The target is an EAL domain-containing protein from Enterobacterales.

Target sequence: MENSLYNPYVTENILSPAGTLLGFCYSKPYLLDDEEETNNNDDIVAWKNHCANEAALMIIPVAVKQLKQIIAAPDQYLCWQHSRVRLAINYDALKECRLALPEITNVFQFWMLDFAPPGADWRLIESFPFSGIVLSEDFFNANYQKFTFPFLLSSFAEREIKVIVRSAQPAPPAEVMKALNISGWQQQCRPGSLIS

Starting binder sequence: MVEILKKLIKFVEETKREEFEENDEFLIFLEEAREEADEEDLEYLDDIEDFYMFLKFWPMRSPRDIKKYLEKMLKFFEELEEEENQ

The predicted pose of the binder on its target:
């Protein structure tokens, strides 16, 4: 749902199995990475205008270039330290910034995007305090019908980490999502990864 | 499935880290298990093979990590057999 006709950003809604809004994710990889203002006040205003649900999460994709800026000067990103904000990073950003990221995990909360690329080091992913992971559609489709799928993600479930699927397909029935321990379905409105 | 998983866990326990990346003996053991499996178990063994190959190469899991997952599957099948015997 868009609250402003003048908002240039498109968001992807994340719905729980019950159909309630868990959060929303910005879907502007071209603007967030390349040439756009990194001023996060506009993101907070857009959140306030977009969502009336006080419990809804705001998921902000953060490319490695911007992540490095946040690490270097976290005080310039105070509005993204809000309890309902999640900075969403992919594996490459985690790997590249792995030594410095722990310096800011006490003030920022993180989700992982596009879990997981081929060859990813899951020990690195599991050692970082993500509060959510977003499965790529390819990973989900390759695995969800196998009896091994709940075991594959069991370490995240045991740690109460939210597991989200990002897909252009309709969400499966609520009972299927609950059986697979999927906390939410992110409605993909843009092809490909949110961070390239 | 319980006895097959126990043997797979033992194999993973006995495989040295440096041998693990080049060693196909887990797959050979799975093929031997298929020769003795009934039709119901064949689908489970196919899924276990896919799971092993995925964990070995995609996330690059160690034998210790793979053993941990196999132990959770063993418990699942042990509980399933207990329910079938009621």
């Amino acid at each position: 749902m868009e609250n402003s006709l003048y908002n240039p950003y498109v968001t992807e809604n994340i719905l729980s199995p019950a159909g309630t809004l868990l959060g929303f994710c910005y879907s502007k990889p071209y603007l967030l990475d390349d040439e756009e203002e990194t001023n996060n006040n506009d993101d907070i205003v857009a959140w306030k205008n977009h969502c009336a649900n006080e419990a809804a999460l705001m998921i902000i994709p953060v490319a490695v270039k911007q992540l490095k800026q946040i690490i270097a000067a976290p005080d310039q990103y105070l509005c993204w330290q809000h309890s309902r904000v999640r900075l969403a990073i992919n594996y490459d950003a985690l790997k590249e910034c792995r030594l410095a990221l722990p310096e800011i995990t006490n003030v920022f909360q993180f989700w992982m995007l596009d879990f997981a690329p081929p060859g990813a080091d899951w020990r690195l992913i599991e050692s970082f305090p993500f509060s959510g992971i977003v499965l790529s559609e390819d990973f989900f489709n390759a695995n969800y019908q196998k009896f091994t799928f709940p075991f594959l993600l069991s370490s995240f479930a045991e740690r109460e980490i939210k597991v989200i699927v990002r897909s252009a397909q309709p969400a499966p029935p609520a009972e299927v999502m609950k059986a697979l321990n999927i906390s939410g379905w992110q409605q993909q409105c843009r092809p490909g990864s949110l961070i390239s | 499935m319980v006895e097959i998983l126990k043997k797979l866990i033992k194999f993973v326990e006995e495989t040295k880290r440096e041998e693990f990346e080049e060693n196909d003996e887990f797959l050979i053991f799975l093929e031997e298990a298929r020769e003795e499996a009934d039709e119901e178990d064949l689908e489970y063994l196919d899924d276990i093979e896919d799971f092993y190959m995925f964990l070995k190469f995609w996330p690059m899991r160690s034998p210790r990590d793979i053993k941990k997952y196999l132990e959770k599957m063993l418990k699942f099948f042990e509980e399933l057999e207990e329910e079938e015997n009621q």

Every structure and every effect on binding described here comes from a computational prediction, and none has been measured.

For the binder carrying F51Y+M73V, the predicted association with the target is strongly disfavored relative to the starting sequence, which remains the working design. Binder F51, in helix 4, normally lies against target T148 and L152, while M73, in helix 5, meets target F147, T148 and F151. The variant cannot be placed reliably on the target. Adding a hydroxyl and shortening a side chain could each spoil the fit to this largely nonpolar patch.

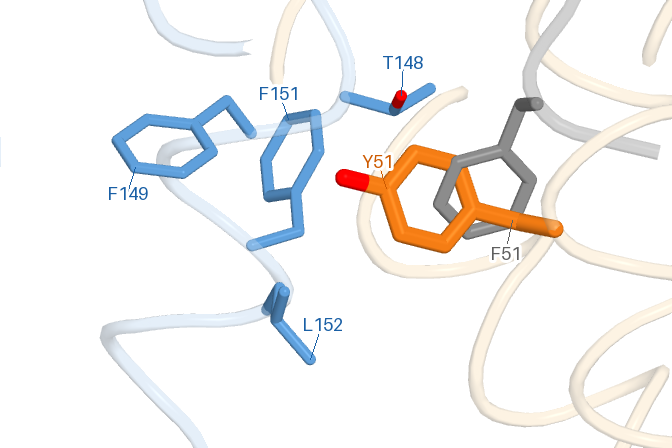
F51Y beside target T148, F149, F151 and L152, with the old side chain in gray, the new one in orange and target residues in blue. In every panel, a dashed line is a polar contact in that particular model; the description keeps to bonds found in a majority of the models.

It would seem that R61M+F76Q leaves predicted affinity for the target lower. In the working design, loop residue R61 rests on target W122 and forms a salt bridge with E126, although it also sits near the like-charged R123. Binder F76, in helix 5, covers target F151. The variant's binding mode is uncertain, but methionine cannot keep the salt bridge, and polar glutamine is probably a poorer partner for a phenyl ring.

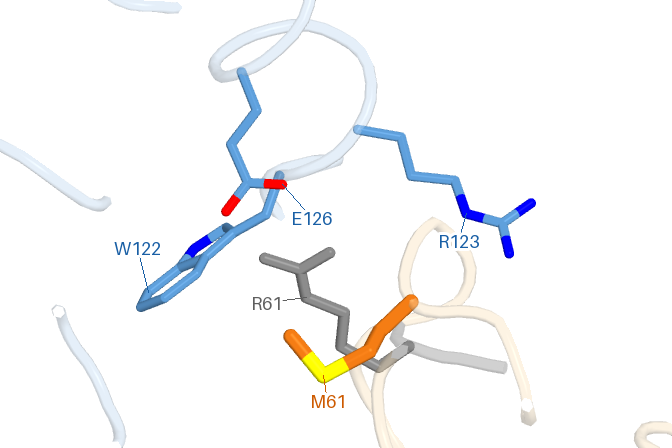
R61M near target W122, R123 and E126, with the variant laid onto the earlier design's pose.

The binder with D47G+F51W is predicted to underperform the working design. Its original D47, in helix 4, touches target K146 and F147 and hydrogen-bonds to the F147 backbone. Glycine has no side chain to do this and tends to loosen a helix, while tryptophan may be too bulky for the space F51 fills beside target T148 and L152. Both explanations are tentative, since no dependable arrangement of the complex emerges.

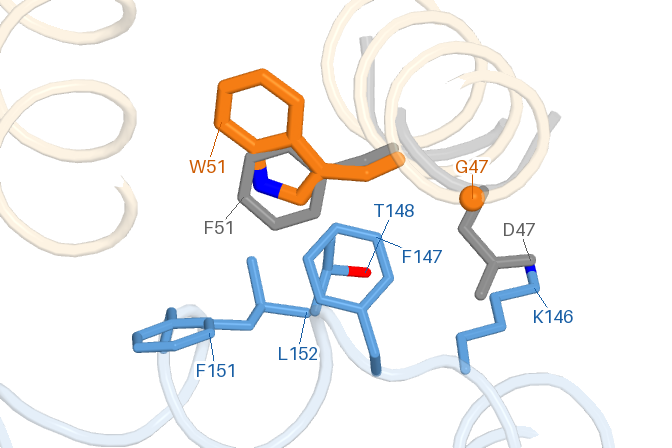
D47G+F51W with target K146, F147, T148, F151 and L152.

With P59G, the modelled association is favored over that of the working design. The binder's loop proline only grazes target A120 and D121, and glycine makes similarly faint contact with A120, W122 and R123. Binder F54 also loses its contact with target W122, so these changes do not explain the gain. A more flexible backbone may let the neighboring end of helix 4 settle differently. P59G is carried forward into the working design.

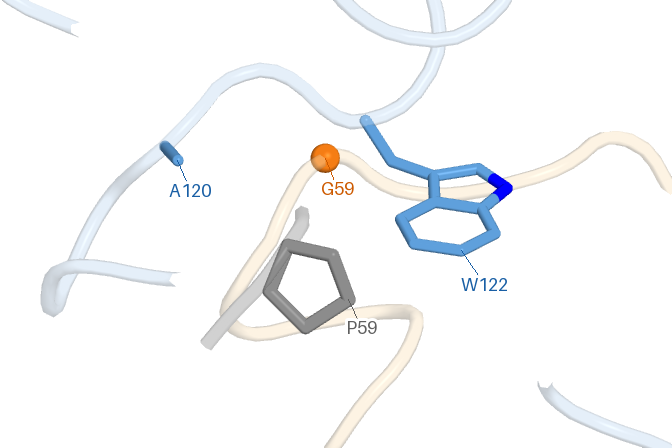
P59G next to target A120 and W122.

F51Y+F57Y appears to leave computed affinity much lower. Each mutation adds a hydroxyl to a ring in binder helix 4, where F51 contacts target T148 and L152 and F57 lies on target P118. The variant has no trustworthy placement. Both variants containing F51Y fare very poorly, which suggests a cost for burying a polar group there, although neither tests that mutation alone.

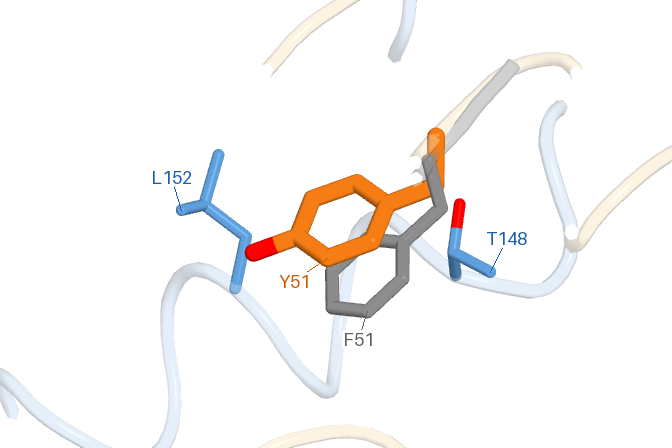
F51Y with target T148 and L152.

The binder with W58M+Y69F is expected to match the working design. Binder W58, at the end of helix 4, now sits against target A116, A120 and W122. Methionine reaches the same residues, though the main-chain hydrogen bond to W122 is lost. In helix 5, binder position 69 stays on target F151 with or without its hydroxyl. The preserved nonpolar contact may explain the even result, and neither mutation is kept.

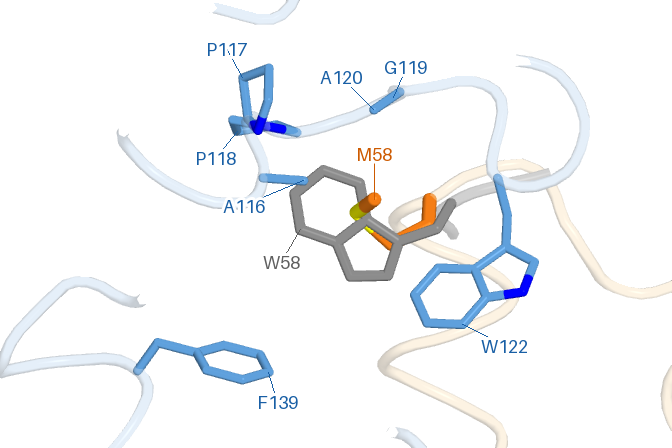
W58M among target residues A116 to A120, W122 and F139.

For the binder carrying R61F, the predicted association is on par with the working design. Arginine here lies along target R123 and pairs with E126, whereas phenylalanine only brushes R123. Elsewhere, binder D47 gains a hydrogen bond to the target F147 backbone, and binder F54 returns to target W122. These gains may offset the lost salt bridge, or the bridge may contribute little. R61 stays.

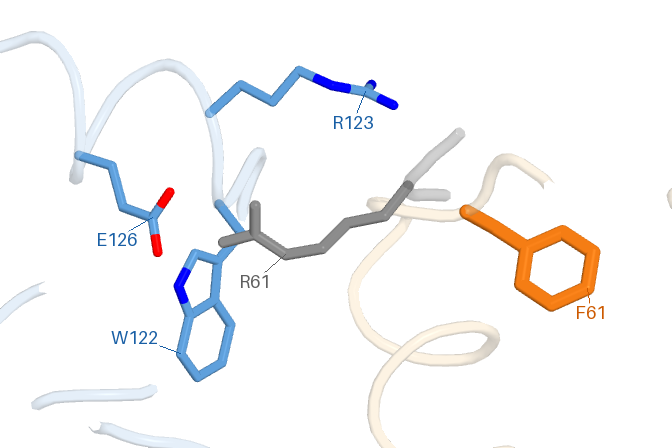
R61F beside target W122, R123 and E126.

It would seem that W58V leaves modelled affinity where it was. The small valine retains packing against target W122, but gives up A116, A120 and the main-chain hydrogen bond. Once again, binder D47 picks up its bond to the target F147 backbone and binder F54 meets target W122, which may compensate. In this setting the large indole seems dispensable, but the mutation offers no advantage and is not retained.

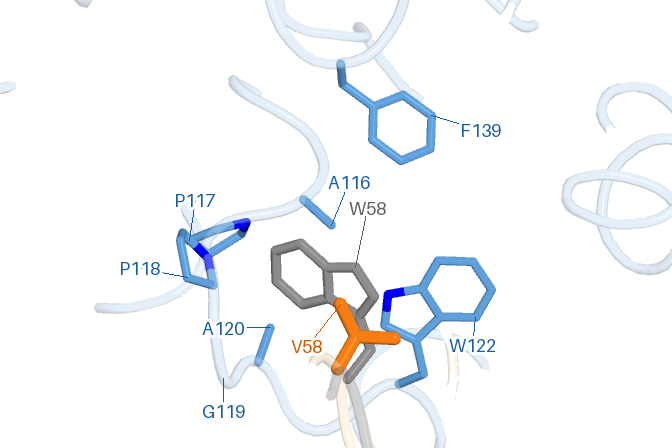
W58V with target A116 to A120, W122 and F139.

The binder with I48H+W58F falls far short of the working design in predicted binding. Binder I48, in helix 4, ordinarily presents a branched hydrocarbon surface to target F147, and histidine is more polar and differently shaped. Because methionine and valine are tolerated at binder position 58, I48H is the likelier cause. The variant's position on the target is unresolved, however, and a poor fit of F58 cannot be excluded.

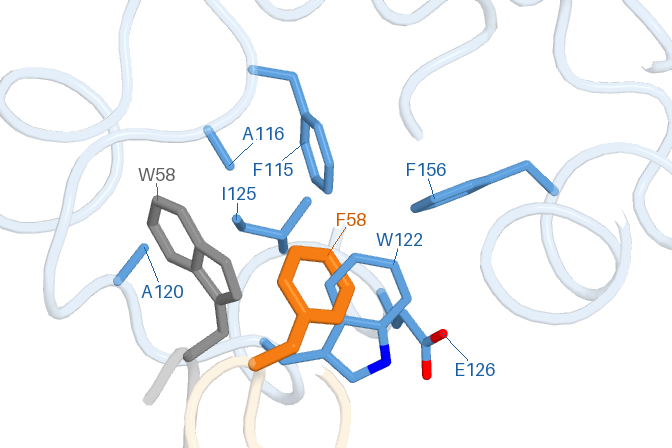
W58F near target F115, A116, A120 and W122, with the variant laid onto the earlier design's pose.

With D65E+F77I, the computed association is disfavored relative to the working design. Both positions lie in binder helix 5. Neither acid at 65 makes a lasting target contact, whereas F77 touches target F147 and isoleucine does not. Binder W58 also slips off target A116 and A120, although binder F54 gains target W122. The result plausibly reflects lost packing, including the reach of the aromatic ring at 77.

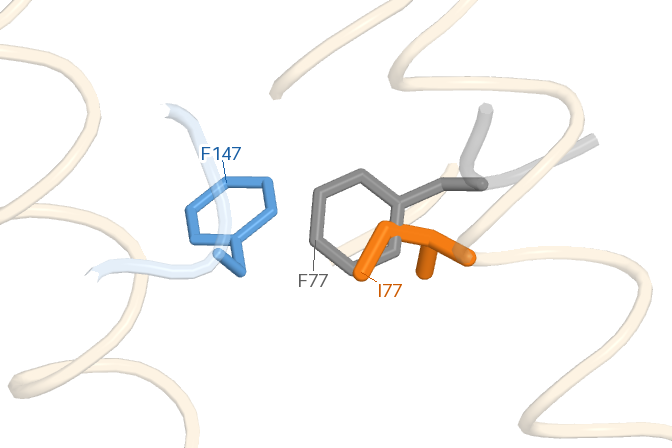
F77I beside target F147.

D47Y seems to lower predicted affinity for the target. Tyrosine lies against target K146 and F147 just as aspartate does, and binder K68 even gains a salt bridge to target E126, so the contacts alone do not account for the decline. One possibility is that a small, negatively charged side chain suits the surroundings of the positive K146 better than a large neutral ring.

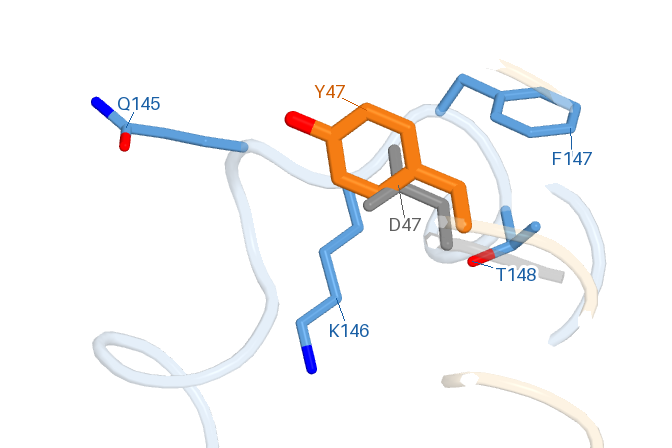
D47Y with target Q145, K146, F147 and T148.

The binder with F57S+M73F is predicted to outbind the working design. At binder position 73, phenylalanine keeps methionine's partners, target F147, T148 and F151, and its rigid ring may fit better among the aromatic side chains. At 57, serine gives up target P118 and only skims G119 and A120. Binder D47 also gains its hydrogen bond to the target F147 backbone. The contributions cannot be separated, and both mutations join the working design.

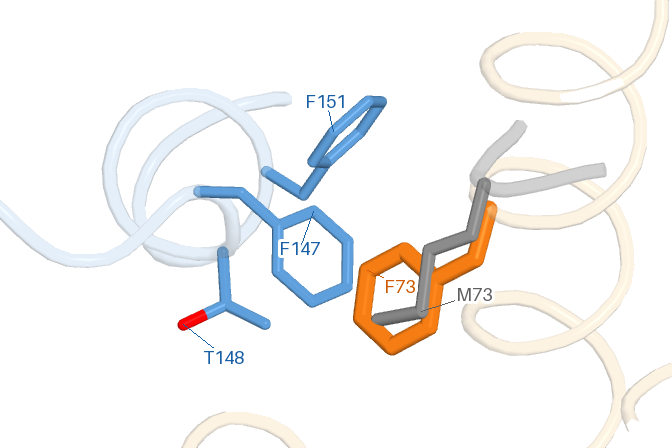
M73F among target F147, T148 and F151.

For the binder carrying D47Y+I48T, the modelled association is heavily disfavored relative to the working design. Tyrosine still touches target F147 but loses both the backbone hydrogen bond and the contact with K146. Threonine, smaller and more polar than isoleucine, no longer holds against F147. Together the mutations appear to undo much of helix 4's fit to this target loop, in line with the earlier setbacks involving these positions.

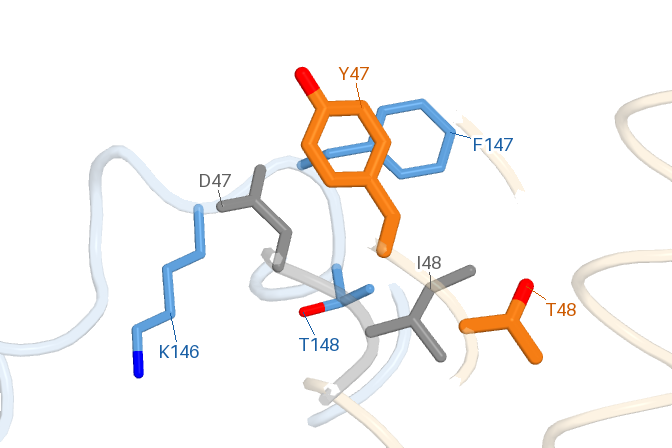
D47Y+I48T beside target K146, F147 and T148.

It would seem that D50L+Y69F leaves computed affinity lower. Binder D50, in helix 4, forms a salt bridge with target K146, while leucine is uncharged and hardly reaches that lysine. The hydrogen bond from binder D47 to target F147 disappears too. Binder F69 still rests on target F151, and Y69F was tolerated in an earlier pairing, so the lost polar contacts are the more probable explanation.

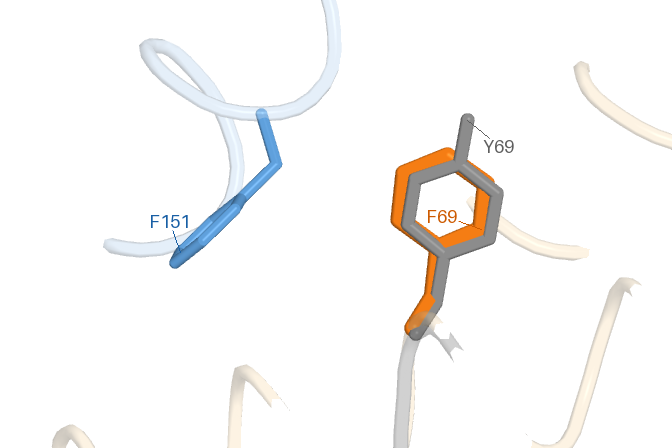
Y69F against target F151, with the old binder laid onto the new pose.

The binder with F54L+L55I is expected to outbind the working design by a wide margin. In helix 4, leucine at 54 meets target F139 and L152, as phenylalanine does before the change. At 55, leucine has no persistent target contact and isoleucine just reaches L152. So modest a difference does not explain the size of the gain. The reshaped side chains may let the helix, including nearby W58, sit more snugly. Both mutations are carried forward.

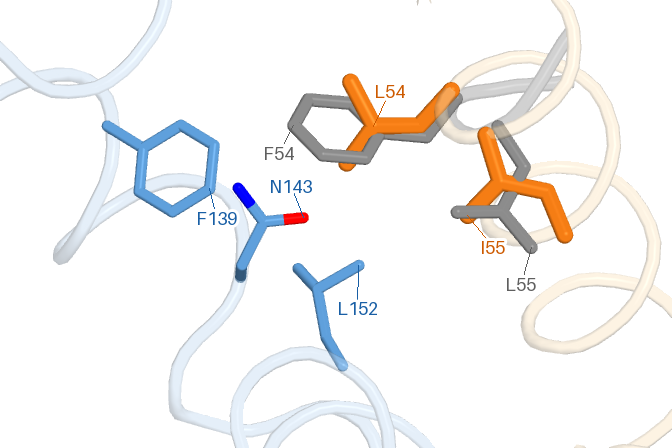
F54L+L55I with target F139, N143 and L152.

When W58V is made in this background, the predicted association is disfavored relative to the working design. Binder W58 now nestles among target F115, A116, A120, W122, F139 and L152 and hydrogen-bonds to the P117 backbone. Valine keeps only the packing and main-chain hydrogen bond with W122. The same mutation was neutral earlier, probably because tryptophan was then less extensively engaged and there was less to lose.

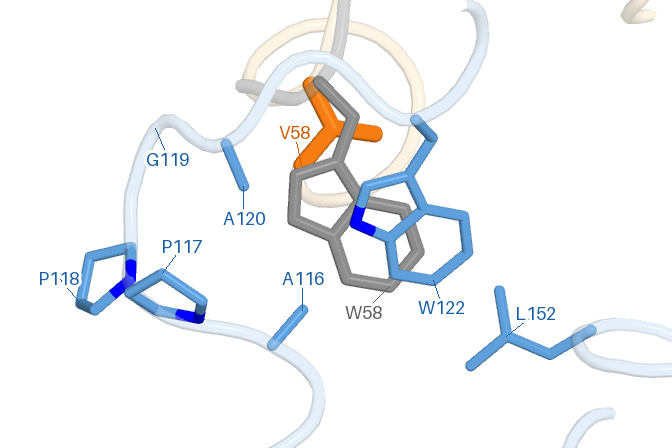
W58V among target A116 to A120, W122 and L152.

I48L+W58R appears to reduce modelled affinity. Leucine at binder position 48 preserves contact with target F147. Arginine at 58 runs along target A116, A120 and W122, keeps the main-chain bond to W122, and bonds to the A116 backbone instead of P117. It misses target F115, F139 and L152, suggesting that a charged chain fills this hydrophobic pocket less well than an indole, though the altered shape at 48 may also matter.

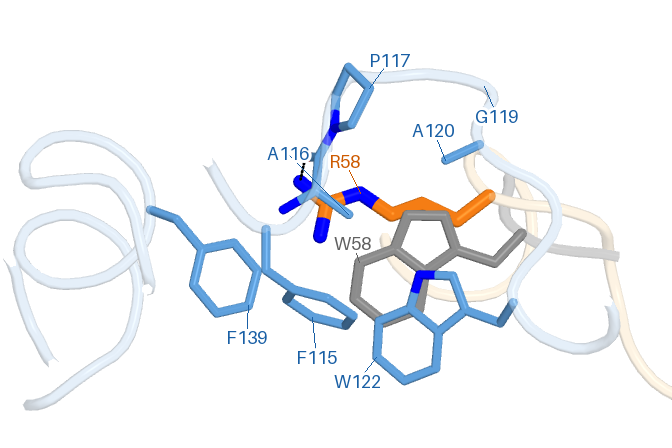
W58R with target F115, A116, P117, G119, A120, W122 and F139.

The binder with K72T+F76I is predicted to underperform the working design. Both helix 5 positions still touch target F151, but isoleucine lacks the contact that F76 makes with target F147. Farther away, binder W58 loses its hydrogen bond to the target P117 backbone. The shorter reach at 76 may be responsible, and placing two beta-branched residues a turn apart could also make the helix less stable.

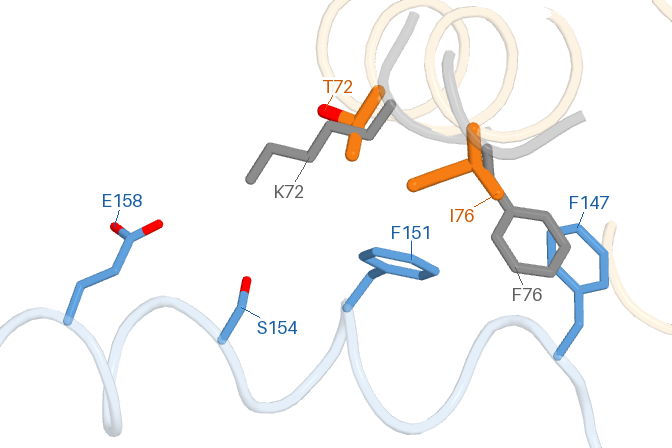
K72T+F76I beside target F147, F151, S154 and E158.

The best design overall carries F54L+L55I+F57S+P59G+M73F. It is predicted to bind far better than the starting binder, and its interface is modelled with confidence.

Final binder sequence: MVEILKKLIKFVEETKREEFEENDEFLIFLEEAREEADEEDLEYLDDIEDFYMLIKSWGMRSPRDIKKYLEKFLKFFEELEEEENQ

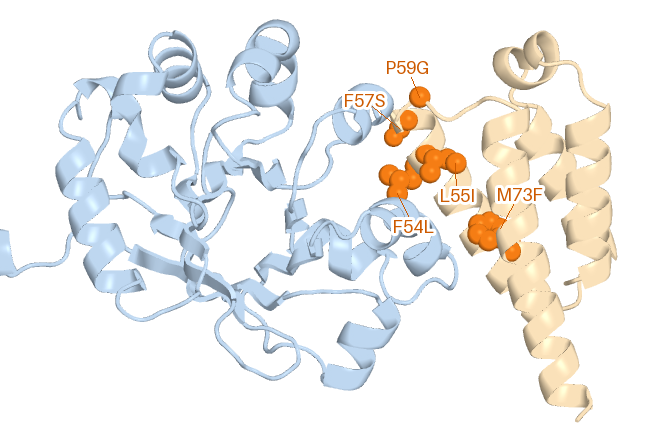
The whole final complex, with the target in pale blue, the binder in pale orange and side chains that differ from the start as orange spheres.

The predictions favor a binder that surrounds target F147, T148, F151 and L152 with well-fitted, mostly nonpolar side chains. Binder Y44, I48, F73, F76 and F77 gather around target F147, while binder Y69, K72, F73 and F76 cover target F151. Phenylalanine is the preferred residue at binder positions 51, 73, 76 and 77, with aliphatic residues at 48, 54 and 55, although these preferences rest on paired mutations.

At the neighboring pocket, the predictions favor tryptophan at binder position 58, where it reaches target F115, W122, F139 and L152 and bonds to the P117 backbone. Small residues flank it in the best design, serine at 57 and glycine at 59. Aspartates are favored at binder positions 47 and 50, facing the target F147 backbone and K146, whereas the salt bridge from binder R61 appears optional.

The changes to avoid are those found in variants with weaker predicted binding: polar residues at 48, tyrosine or tryptophan at 51, loss of either aspartate, smaller side chains at 76 or 77, and replacement of W58 once it fills its pocket.